Interviewer: The target is a bacterial DUF2442 domain-containing protein: MRKINAVRANDDWTLEIAFDDGAERRHDVKPLLGCEAFAGLKNIEIFRSIHNGGYFVEWDNEADLSADTLYIEGKVIQH

The starting binder is a nanobody, numbered sequentially along its chain: EVQLVESGGGVVQPGGSLRLSCAASGFSVGENSVYWYRQAAGIERELIASIKRSGRTFYVDSVKGRFTISRDNSENTMYLQMNSLRAEDTGLYYCAKNIPLISYEFVTVEESYYWGQGTLVTVSS

Where do they meet?

Designer: The nanobody's CDR1 and CDR2 face an acidic patch formed by target E58, E62 and D64. CDR3 reaches across target R48, H51 and N52 to the strand around V7. All structures and outcomes here are predicted, not measured.

Interviewer: What happens with binder mutations K52H and P100N?

Designer: K52 forms salt bridges with target E58 and D64, while P100 grazes target D60. The variant ranks far worse than the start. Both new residues make only faint contact, so the lost salt bridges are the likely cause.

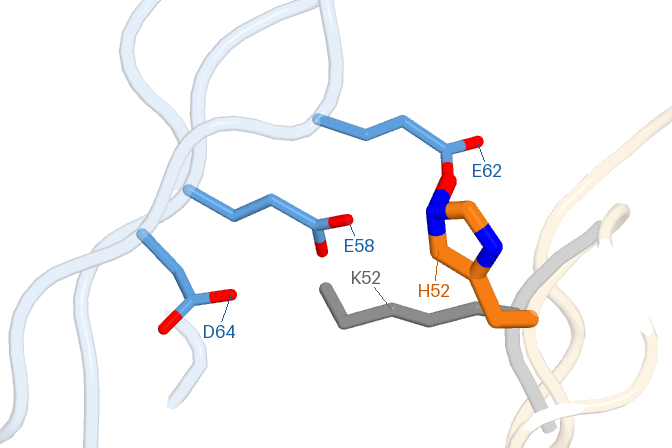
K52H beside target E58, E62 and D64, with the old side chain gray, the new one orange and target residues blue. Throughout, dashed lines are the polar contacts of just the one model drawn; the text counts only contacts that most of the models share.

Interviewer: And F106L with Y113T?

Designer: F106 rests on target A6, V7, R8 and E16, and Y113 on target G53. Predicted affinity falls sharply. No reliable pose emerges, so lost aromatic packing is only a possible explanation.

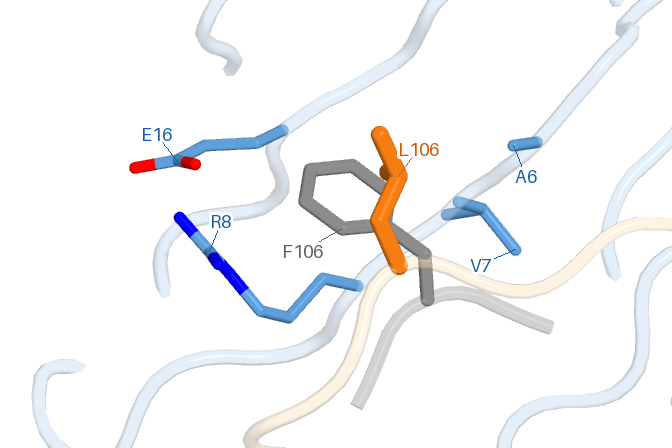
F106L with target A6, V7, R8 and E16.

Interviewer: What about Y35G with F106S?

Designer: Y35 lies against target F56 and hydrogen-bonds to target E58, while F106 covers the target strand. This ranks far worse, with the binder's placement uncertain. Shrinking two aromatics probably removes too much contact surface.

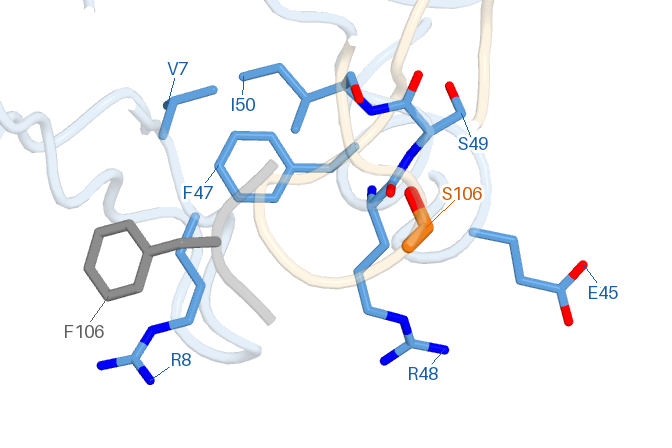
F106S laid onto the earlier design's pose, near target V7, R8 and R48.

Interviewer: N32Y?

Designer: N32 only brushes target E62. The ranking is essentially unchanged. Tyrosine stays just as peripheral, apparently gaining nothing from its size.

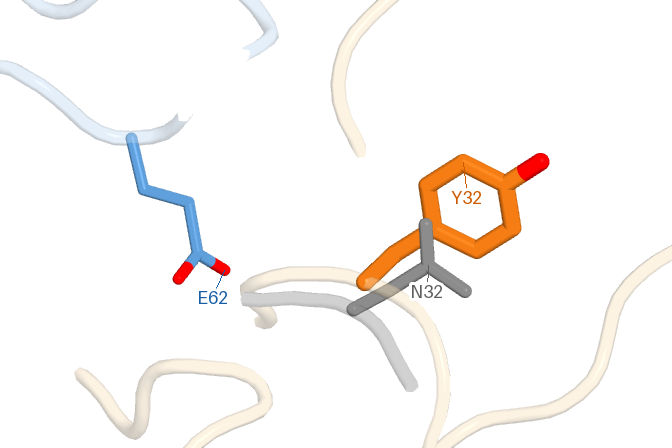
N32Y near target E62.

Interviewer: How does I99Y fare?

Designer: I99 hydrogen-bonds to target H51 through its own backbone. Predicted affinity holds about steady. Tyrosine keeps that bond, which presumably depends little on the side chain.

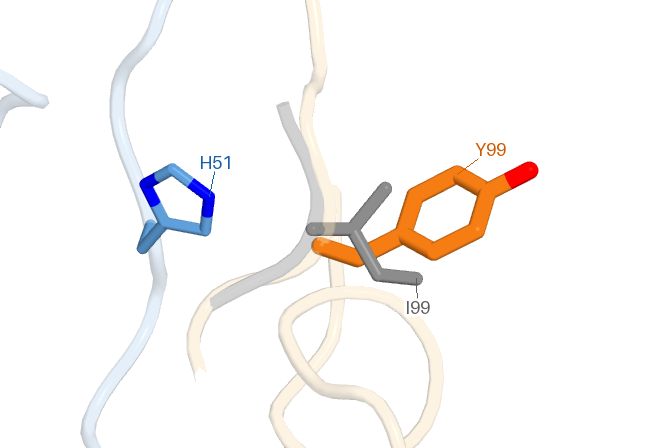
I99Y beside target H51.

Interviewer: And N98R?

Designer: N98 leans on target H51. The variant ranks far better and becomes the current lead. Arginine keeps that contact and adds salt bridges to target E58 and D60, plus a hydrogen bond to the latter's backbone. A long, positive side chain appears well suited to reaching these acids.

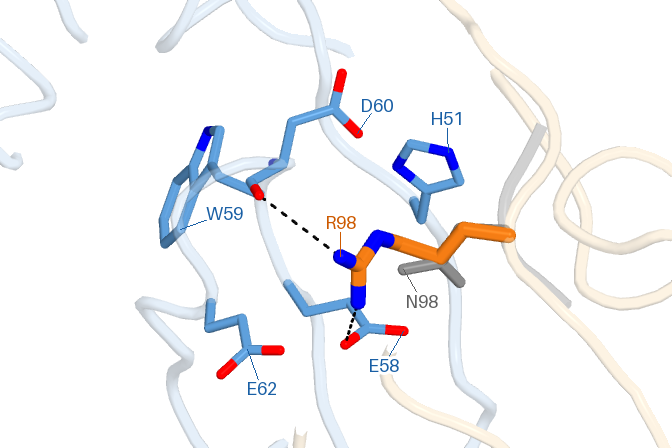
N98R among target H51, E58, D60 and E62.

Interviewer: What do Y35F and S112D do to that lead?

Designer: Y35 hydrogen-bonds to target E58. S112 fits against target H51 and N52, bonding to the latter's backbone. Predicted affinity falls steeply, and there is no dependable pose to inspect. The missing tyrosine hydroxyl or the added negative charge could be responsible.

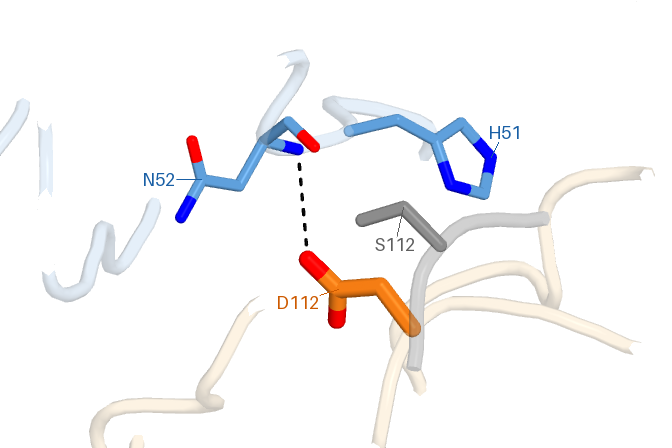
S112D beside target H51 and N52.

Interviewer: Suppose Y35F comes with E105A?

Designer: Y35 has its bond to target E58, and E105 skims target V7 and R8. This ranks far worse. Phenylalanine touches target F56 and E58 but cannot make the hydrogen bond, while alanine stays marginal. That points to the hydroxyl, although the pair doesn't isolate it.

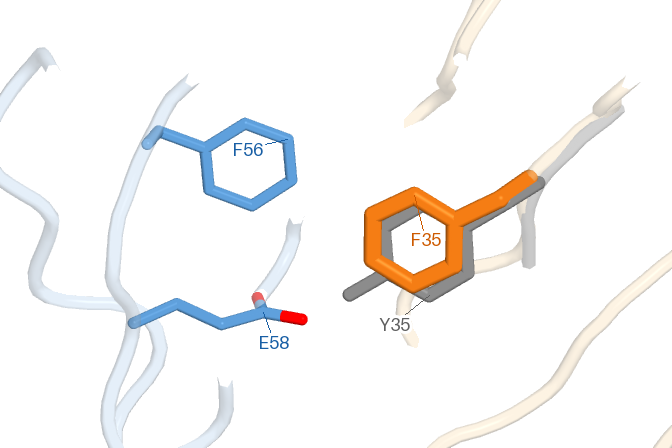
Y35F with target F56 and E58.

Interviewer: How about I102N with S103T?

Designer: I102 rests against target R48, and S103 pairs with that residue backbone to backbone. Predicted affinity rises, making this the current lead. N102 hydrogen-bonds to target E45 and R48, T103 keeps the backbone pairing, and binder Y104 gains contact with target N10 and D11. A polar side chain may suit this charged helix better, though either mutation could contribute.

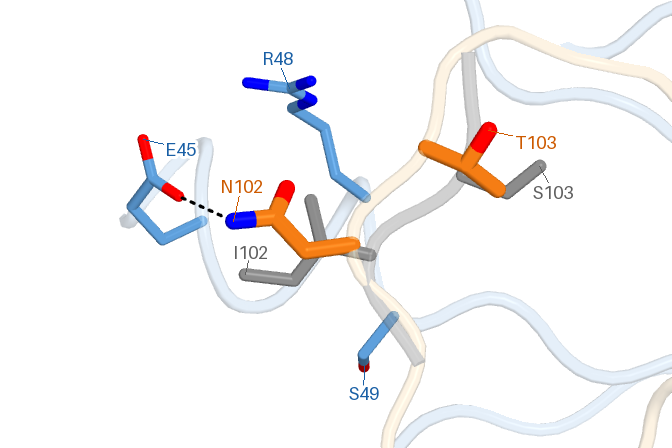
I102N and S103T beside target E45, R48 and S49.

Interviewer: Y35D with Y113N?

Designer: Both tyrosines now hydrogen-bond to target E58, and Y113 also touches target G53. The variant ranks far worse. D35 only grazes target H51, N113 bonds to that histidine, and several other hydrogen bonds disappear. Losing both tyrosines' links to the acidic patch plausibly hurts.

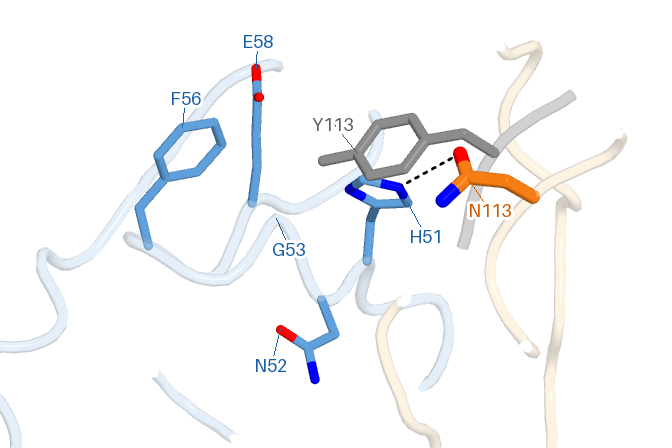
Y113N near target H51, G53 and E58.

Interviewer: And E105M with S112H?

Designer: E105 has little contact with target V7 and R8, whereas S112 nestles against target H51 and N52. Predicted affinity falls a long way, and the pose is unresolved. Histidine may be too bulky there, but that is conjecture.

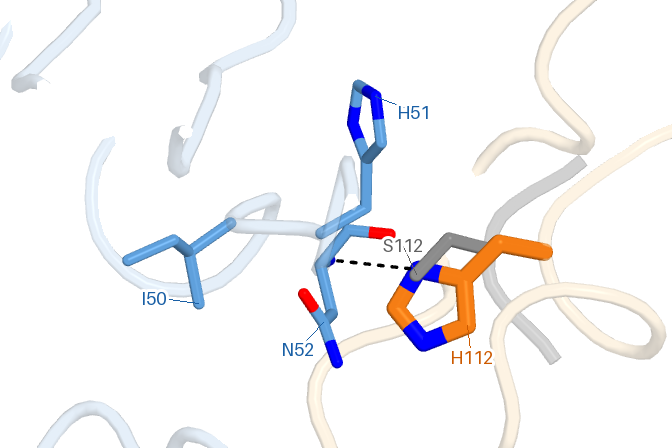
S112H with target I50, H51 and N52.

Interviewer: What does R98E do?

Designer: R98 forms salt bridges with target E58 and D60. The mutation ranks worse. Glutamate still touches target H51 but puts negative charge beside those acids, supporting the idea that charge drives the preference here.

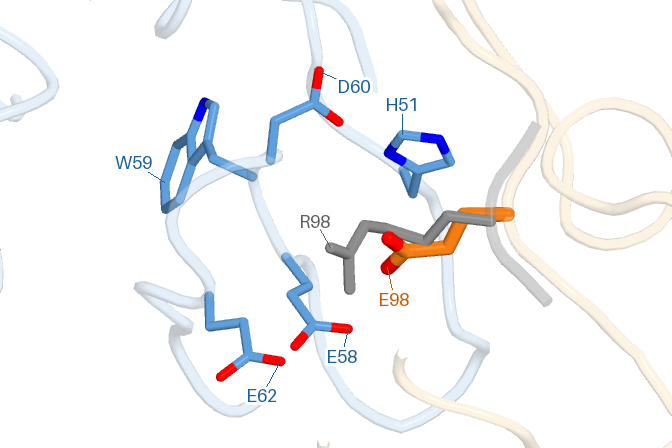
R98E among target H51, E58, D60 and E62.

Interviewer: What about Y35H with Y104T?

Designer: Y35 bonds to target E58, and Y104 lies across target N10, D11 and R48. This ranks better and takes over as the current lead. H35 keeps the hydrogen bond and touches target F56, while T104 retains contact with target R48. Binder K52 also gains salt bridges to target E58 and E62. Histidine can donate a side-chain hydrogen bond, unlike glycine, phenylalanine or charged aspartate, which may explain why it is accepted. The gain cannot be assigned to either mutation alone.

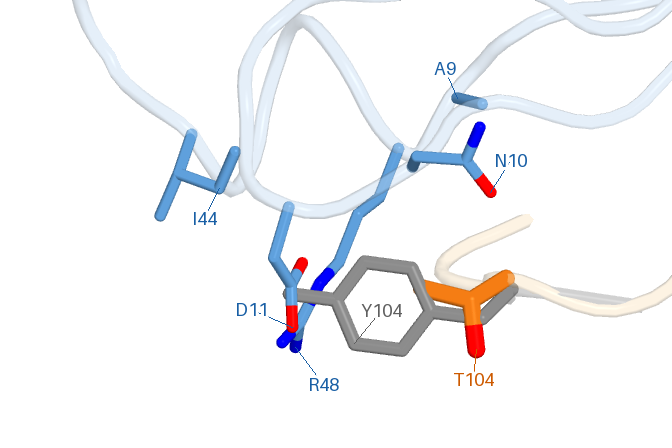
Y104T near target N10, D11 and R48.

Interviewer: V109Q?

Designer: V109 sits against target N52. The variant ranks about level, so the current lead stays. Glutamine hydrogen-bonds to target K3 and the backbone of target G53, but binder S33 loses its bonds to target E62. The gains and losses may cancel.

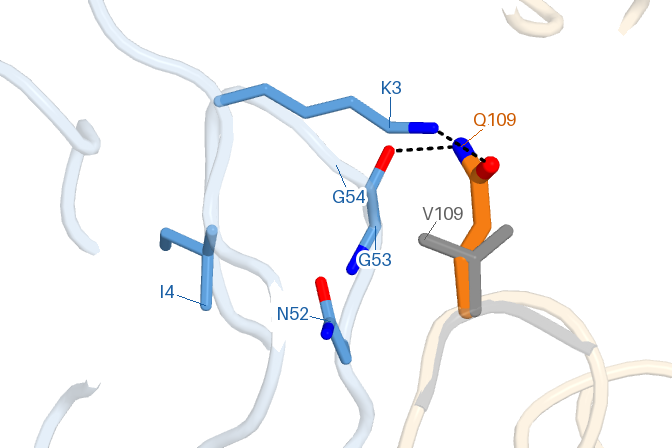
V109Q with target K3, N52 and G53.

Interviewer: How do R56N and F106K fare?

Designer: Binder R56 hardly reaches target D64, while F106 covers target A6, V7, R8 and E16. Predicted affinity falls. N56 has no stable contact, K106 keeps only target A6 and R8, and binder K52 loses its salt bridges to target E58 and E62. Lysine probably covers the strand less well than a flat ring.

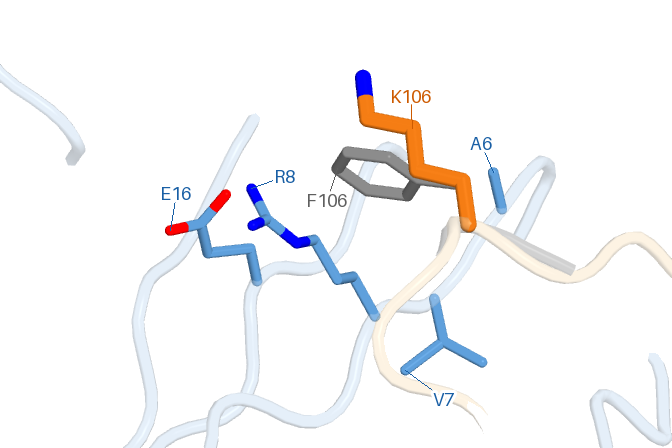
F106K beside target A6, V7, R8 and E16.

Interviewer: And I99L?

Designer: I99 still makes its backbone bond to target H51. The ranking barely moves, and isoleucine stays. Leucine preserves the bond, again suggesting a tolerant position.

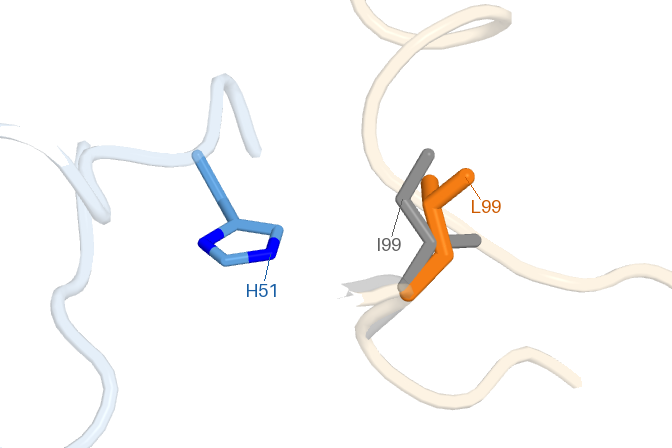
I99L beside target H51.

Interviewer: Which design ranks best overall?

Designer: The one carrying Y35H, N98R, I102N, S103T and Y104T. It ranks far better than the start and has a confidently predicted interface: EVQLVESGGGVVQPGGSLRLSCAASGFSVGENSVHWYRQAAGIERELIASIKRSGRTFYVDSVKGRFTISRDNSENTMYLQMNSLRAEDTGLYYCAKRIPLNTTEFVTVEESYYWGQGTLVTVSS

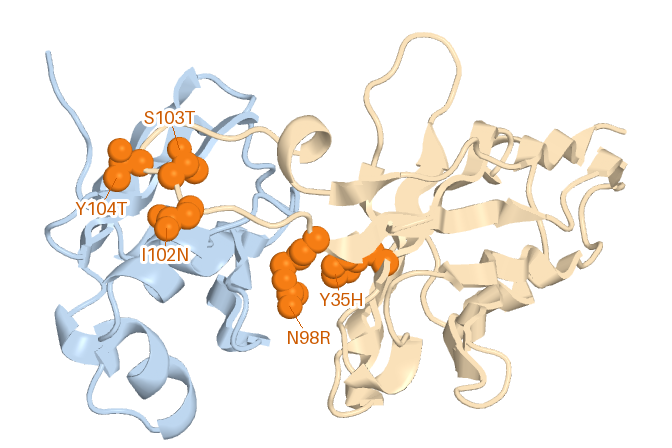
The final complex, with the target pale blue, the binder pale orange and side chains that differ from the start as orange spheres.

Interviewer: So what does this target want from a binder?

Designer: The predictions favor positive charge facing the target's acidic patch, most clearly arginine at binder position 98 and probably lysine at 52. Paired mutations suggest a ring that can donate a hydrogen bond at 35, phenylalanine at 106, a small serine at 112 and tyrosine at 113. Compact polar residues at 102 to 104 appear to suit the helix around target R48.

The predictions argue against an acid at binder position 98 and, less directly, against giving up hydrogen bonds to target E58 or adding bulk or charge at binder 112. The substitutions tried at binder 32, 99 and 109 offer little predicted benefit.